# Building a minibinder around a proline loop

Let's begin with a proline. It sits in a loop of our target, a LytTR family transcriptional regulator from Bacteroidota, and its ring offers a small nonpolar surface right beside an arginine. Nearby lie a few strands and a second loop, which complete the site.

Here is the target, possibly a single domain of the full protein: MIHISRSLPLPRPELVIRLESDASYTNIYYKNQPRPVLMSRTLLHFQRGLPSFWRVSKSALVNPAYVVGIVREDKKYYVRMTDDTLVLIARRRQEETLAALKAISQSD

And here is our starting design, a minibinder of 93 residues: QGKKYSEKALNKLYDLAEELVEDRDIKGGFQLLANFAYMGDEEAIRYVLESELSREEKEEILKKLKEIEEEVEDEEVKRMVREIMEEVEKELQ

Predicted structure:
């Protein structure tokens, strides 16, 4: 039986690949799901309840468990997810995101 | 795969919910229920019903599910809708 903690901001956070801001709402992308779920919560709400996720921009929160790597293109940096989505890393978030990825790749 | 329903059925249910459900909070709850029904994840369904939806929201979702069941002709979508209705009805008693 899967234990779902009541303190979590959404069900089955271990299956969430990434979250994306949509105005005042958030799109939740679950692993192996064809459609995202739209929730009436801000991205900040989810960030507070998902401390292990990386806030890579104003509009994006990613689960490092589903990060494949970093892609650099034309002086911009993207996180590549396991579903091949490229998520732009905001300039002010680049240093910390690159450092976080380096830390997990060195621990394998 | 290990999904309980086809991707086509899930997409159809999402599309119908988009057409018939105006409230975004209700729509999000509907999408979570459909998502986890598709996965066959009953524990996640119960979590959504217990933790994410008010009684009033559950009643509205049930009303919309009944409308969808009557309107849809696809038997797989009907079965998917009936499963979700049963779980909502259990929670509402």
């Amino acid at each position: 039986m899967i234990h779902i903690s009541r303190s979590l901001p959404l069900p089955r956070p271990e299956l969430v690949i990434r979250l994306e801001s949509d105005a005042s709402y958030t799109n939740i992308y679950y692993k192996n799901q064809p459609r995202p779920v739209l929730m009436s919560r801000t991205l900040l709400h989810f960030q507070r309840g998902l401390p292990s996720f990386w806030r890579v921009s104003k509009s994006a929160l990613v689960n490092p468990a589903y990060v494949v790597g970093i892609v650099r293109e034309d002086k911009k940096y993207y996180v590549r997810m396991t579903d091949d989505t490229l998520v732009l890393i905001a300039r002010r978030r680049q240093e910390e995101t690159l450092a976080a990825l380096k830390a997990i790749s060195q621990s394998d | 795969q290990g999904k309980k329903y086809s991707e086509k059925a899930l997409n159809k249910l999402y599309d119908l919910a988009e057409e018939l459900v105006e409230d975004r909070d209700i729509k999000g709850g509907f999408q979570l229920l459909a998502n986890f029904a598709y996965m066959g994840d009953e524990e996640a369904i119960r979590y959504v019903l217990e933790s994410e939806l008010s009684r009033e929201e559950k009643e509205e979702i049930l009303k919309k599910l009944k409308e969808i069941e009557e309107e849809v002709e696809d038997e797989e979508v009907k079965r998917m809708v009936r499963e979700i209705m049963e779980e909502v009805e259990k929670e509402l008693q």

Every structure and every shift in binding that we discuss is a computed prediction, and none has been checked by experiment.

Our proline is target P11, and binder helices 2 and 3 gather around it. Helix 2 also runs along the target strand that carries V37, L38 and M39, while helix 1 meets the second loop at target P34 and R35. At each step, a script makes a mutation in the best design so far, which we'll call the baseline. Try calling each result before we get to it.

## Helix 2 and the target's strands

Step 1 is Q31V. This helix 2 glutamine rests against target V37 and forms a hydrogen bond with the backbone of target L38. The mutant ranks far lower than the baseline, and the complex can no longer be modelled with confidence. Valine has no polar group to offer that backbone, and it also sits less comfortably in a helix, so either loss could contribute.

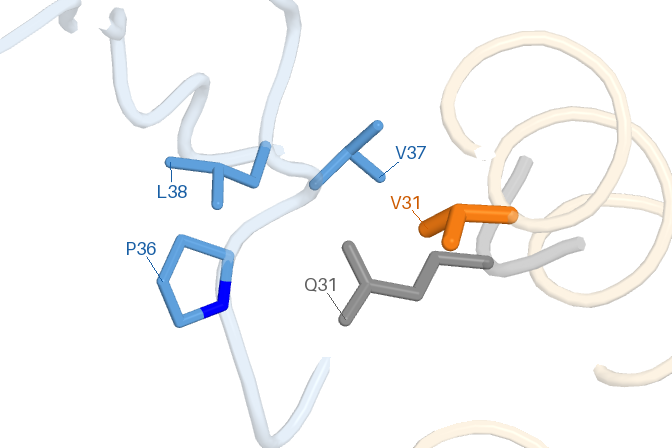
Q31V is shown with the old side chain in gray, the new one in orange, and target P36, V37 and L38 in blue. In every panel, a dashed line is a polar contact in that particular model; the text counts only contacts that most of the models share.

Further along the same helix, step 2 is F36H. The phenylalanine lies against target P11, R12 and Y30. This mutation is predicted to impair binding severely, and no reliable pose emerges. Histidine keeps a ring, but a smaller and more polar one, which probably covers this patch poorly.

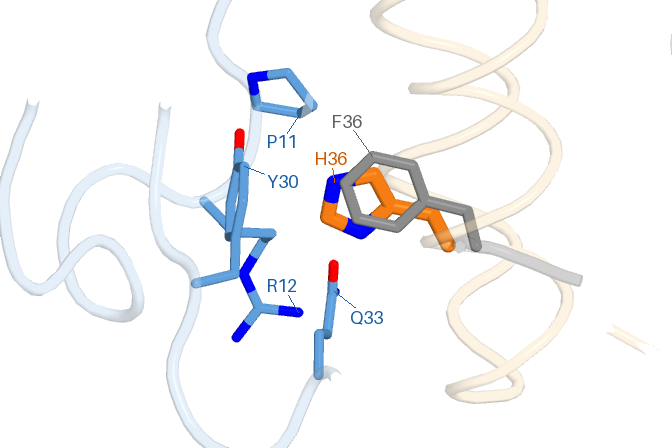
F36H appears among target P11, R12, Y30 and Q33.

Step 3 takes us to the start of helix 2 for R24E, where the arginine leans on target Y25 and L38. The design scores below the baseline. Glutamate still touches target Y25 but loses L38, and binder L32 parts from target M39. Arginine's long side chain may be serving as a packing surface here, although we can't separate length from the reversal of charge.

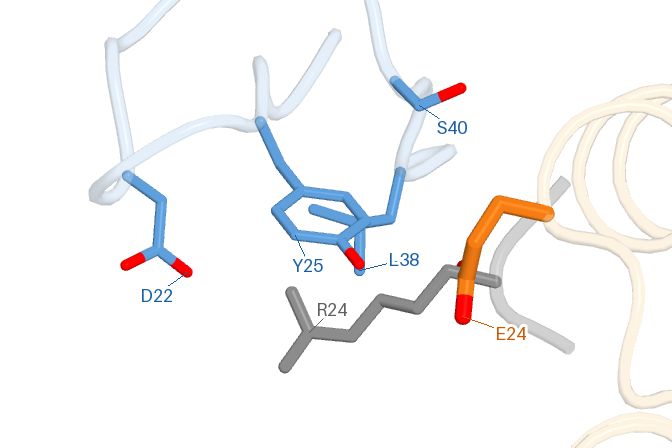
R24E is drawn with target D22, Y25, L38 and S40.

## Helix 3 and the proline loop

In step 4, V48L adds one carbon to a helix 3 valine that touches target P11. The modelled interface deteriorates sharply, leaving the binder's placement uncertain. Both residues are hydrophobic, so shape is the likely issue: leucine reaches farther and may not fit beside the proline ring.

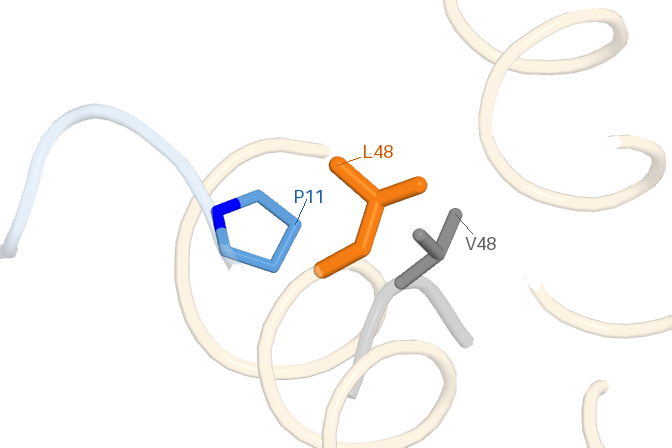
V48L sits next to target P11.

One turn along, step 5 is E52P. The glutamate only grazes target P9, L10 and M39. Proline is expected to hurt a great deal, and the model offers no dependable complex. With so little contact to lose, I suspect the binder's own backbone, since proline lacks the amide hydrogen that a helix uses for its hydrogen bonds.

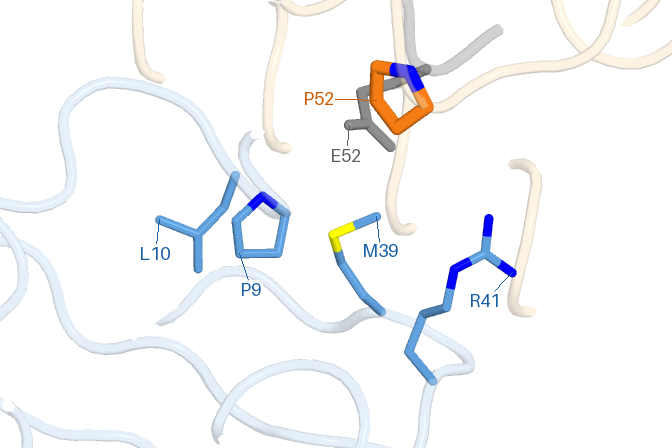
E52P is seen with target P9, L10, M39 and R41.

Step 6, A44I, replaces a helix 3 alanine that just brushes target R12. It scores far below the baseline, with no trustworthy pose to inspect. A bulky, branched side chain may crowd either the target loop or the binder's neighbouring helix.

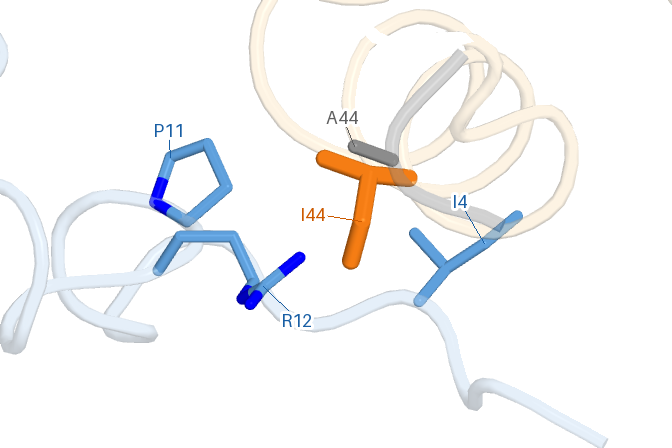
A44I is shown near target I4, P11 and R12.

## The flanks and the second loop

For step 7 we return to early helix 2 with D25Y. The aspartate makes a hydrogen bond to target S40. This design ranks lower. The tyrosine lies against S40 and hydrogen bonds to target R41, while binder Y47 picks up target L10. Why don't the new contacts pay off? They don't tell us, though a short, negative side chain may simply suit a serine flanked by arginine.

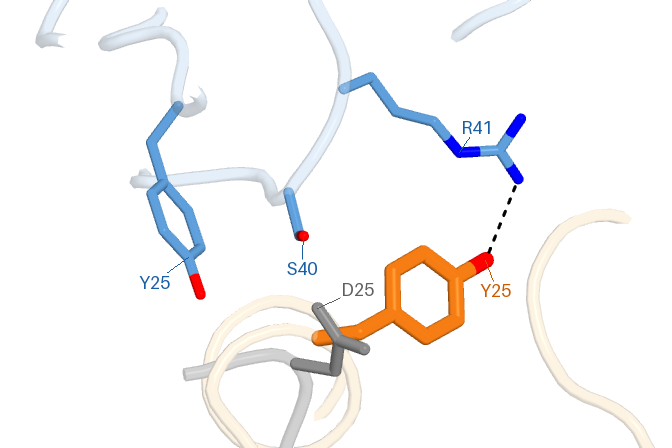
Binder mutation D25Y appears beside target Y25, S40 and R41.

Step 8 is L10F, on helix 1, where the leucine contacts target P34. The modelled interface improves, and L10F joins the baseline. Phenylalanine keeps P34 and reaches target R35 as well. A broad, flat ring can lie against both a proline and an arginine side chain, which plausibly accounts for the gain.

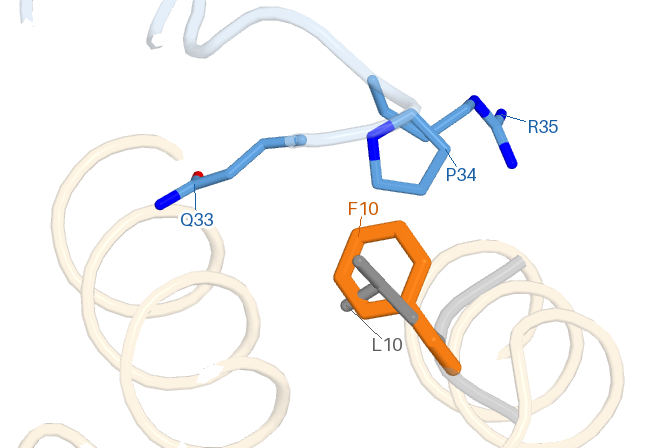
L10F faces target Q33, P34 and R35.

Step 9 is N35F, on helix 2. In the current baseline, this asparagine touches target Q33 and V37, and it hydrogen bonds to Q33 and the backbone of target R35. The mutation is predicted to impair binding greatly, and the binder finds no convincing position. Phenylalanine can make neither hydrogen bond, and it is probably too large for the space.

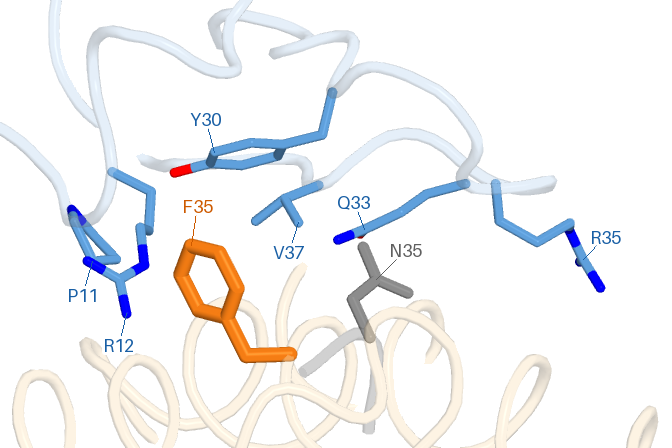
N35F is laid onto the earlier design's pose, among target P11, R12, Y30, Q33, R35 and V37.

Step 10, E22K, reverses a charge in the binder loop before helix 2, at a residue with no lasting contact to the target. The result scores below the baseline. Lysine makes no lasting contact either, yet binder K3 leaves target N32, and binder E43 loses a salt bridge to target R12. The binder may shift as a whole, but nothing local explains why.

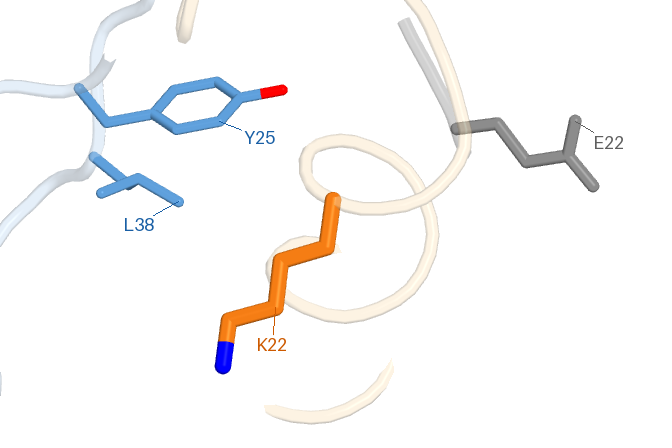
E22K is shown near target Y25 and L38, with the old binder laid onto the new pose.

## Around the target's R12

Step 11 revisits the alanine at the fringe of target R12, this time with A44K. The design ranks far lower, and its docking is unresolved. Lysine could repel the arginine, but uncharged isoleucine also fares badly here. The simpler inference is that position 44 has little room for a larger side chain.

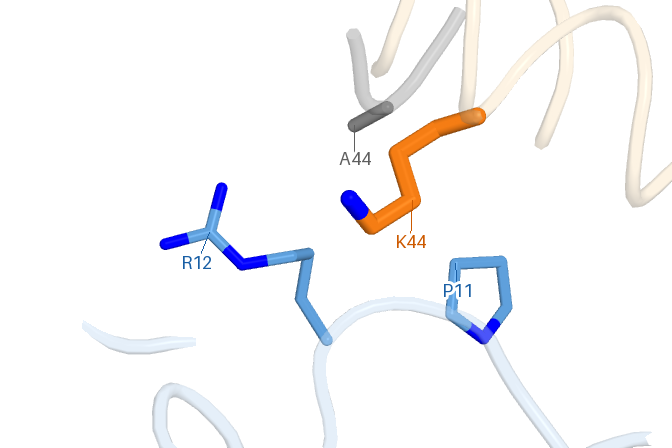
A44K is drawn beside target P11 and R12.

Step 12 is D41R, in the loop between binder helices 2 and 3. The aspartate forms a salt bridge with target R12. This mutation is expected to hurt badly, and we get no credible bound arrangement. The likely reason is electrostatic, with an attractive pair replaced by two neighbouring positive charges.

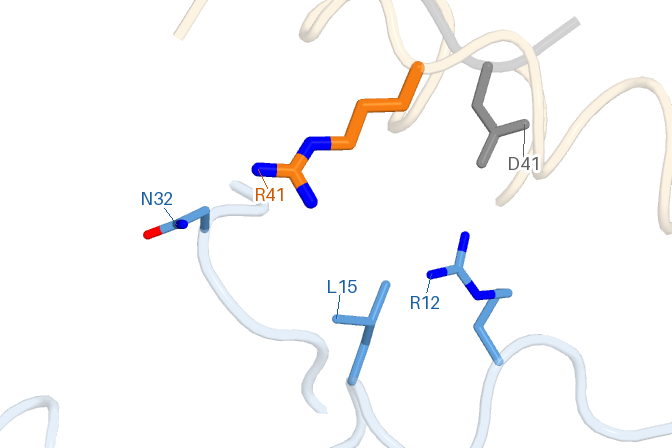
D41R appears with target R12, L15 and N32.

In step 13, E43Y changes the helix 3 glutamate that also pairs with target R12. The modelled interface deteriorates substantially. Tyrosine finds no stable partner on the target, and binder N35 loses its hydrogen bond to the backbone of target R35. Taken with the previous step, this suggests that R12 favors acidic company at both positions.

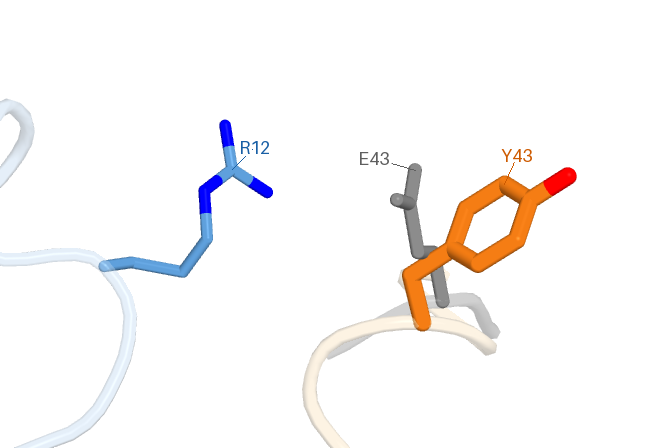
E43Y is pictured next to target R12.

## Between the loops and the strands

Step 14 is E52F. In this baseline, the helix 3 glutamate makes only glancing contact with target P9 and M39. The mutation is predicted to improve binding, so we carry it forward alongside L10F. The ring settles against target P9, L10, P11 and M39, while the binder's own M39 gains contact with target N32. Compare this with proline at the same position: phenylalanine can preserve the helix, and it probably covers a nonpolar patch that glutamate leaves mostly unused.

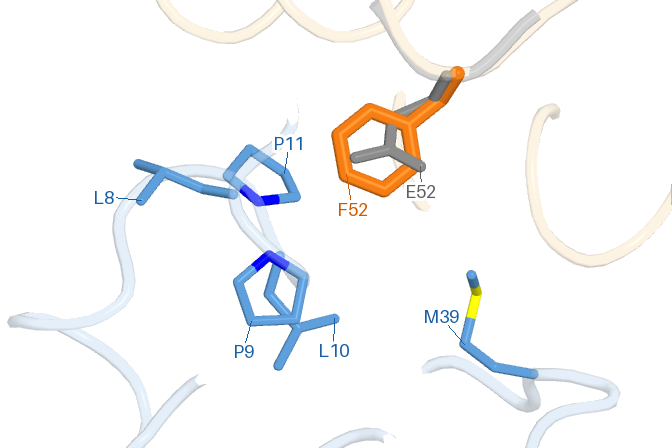
E52F is shown with target L8, P9, L10, P11 and M39.

Step 15, F36Y, adds a hydroxyl to the helix 2 ring that meets target P11, R12 and Y30. It scores far below the baseline. Tyrosine still touches P11 and Y30, and it hydrogen bonds to Y30 and the P11 backbone. But its R12 contact disappears, binder Y47 loses target L8, and binder V48 loses target P11. Accommodating the hydroxyl seems to disturb the surrounding packing. Notice that both of the more polar rings tried here fall well short of phenylalanine.

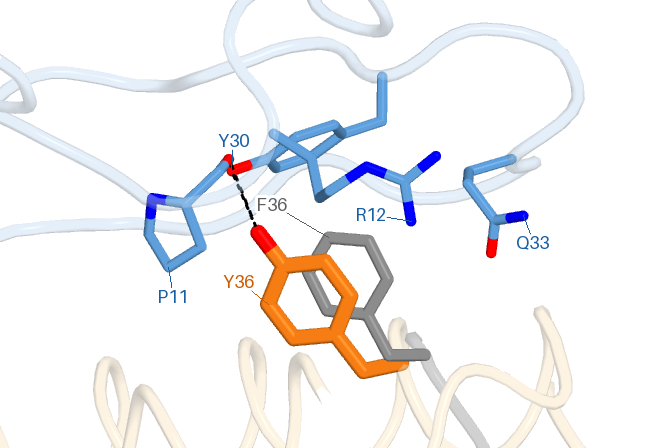
F36Y lies among target P11, R12, Y30 and Q33.

Step 16 is L32W, in the middle of helix 2, where leucine touches target P11, Y30 and V37. The design ranks higher and becomes our baseline. Tryptophan retains those partners, adds target L10 and M39, and forms a hydrogen bond with Y30. Its large ring system likely fills the space between loop and strands, while its ring NH can serve as a donor to the tyrosine.

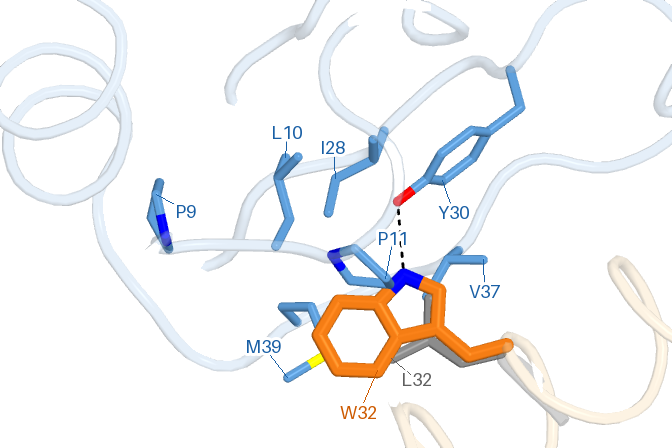
L32W is surrounded by target P9, L10, P11, I28, Y30, V37 and M39.

Step 17 is M39F, at the binder's methionine near the end of helix 2, which rests on target Q33. The change is expected to hurt considerably, so methionine stays. Phenylalanine touches both N32 and Q33 of the target, so its contacts don't explain the drop. Perhaps a flexible chain adapts to this polar loop more easily than a rigid ring.

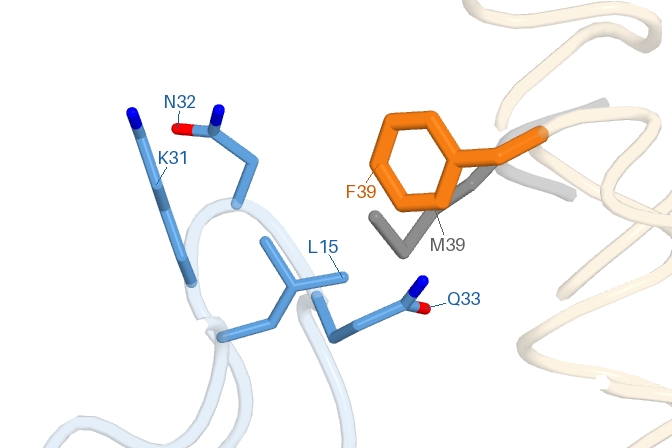
Binder mutation M39F is drawn with target L15, K31, N32 and Q33.

## The interface as a whole

The best design combines L10F+L32W+E52F. It ranks far higher than the start, and its interface is predicted with confidence.

Here is its sequence: QGKKYSEKAFNKLYDLAEELVEDRDIKGGFQWLANFAYMGDEEAIRYVLESFLSREEKEEILKKLKEIEEEVEDEEVKRMVREIMEEVEKELQ

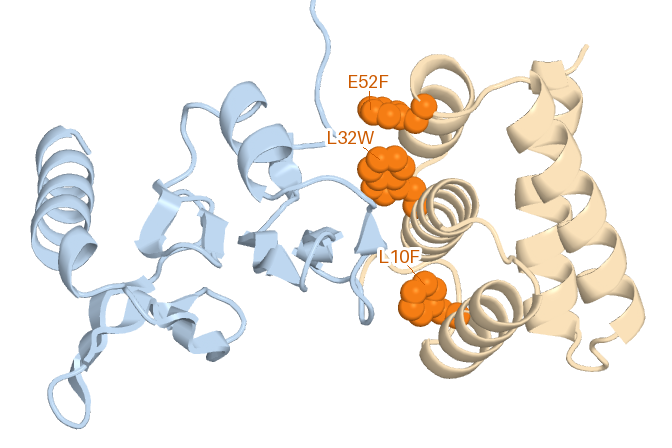
The final complex has the target in pale blue and the binder in pale orange, with side chains that differ from the start as orange spheres.

So what does this target want? The predictions favor aromatic side chains where there is nonpolar surface left to cover: binder F10 on target P34 and R35, binder W32 between the proline loop and the strands, and binder F52 along target P9, L10 and P11. Close around P11, they favor keeping the binder's F36 and V48, with a small alanine at position 44.

They also favor specific polar partners around that packing. Binder D41 and E43 supply negative charge to target R12, binder Q31 bonds to the backbone of target L38, binder D25 meets target S40, and binder N35 fits beside target Q33. At the edges, the binder's long, flexible R24 and M39 are preferred to the replacements tried.

The predictions argue against positive charge near target R12 and, on the binder, against proline within helix 3, a more polar ring at position 36, and extra bulk at positions 35, 39, 44 and 48. The additions they favor extend the interface while preserving the close packing already in place.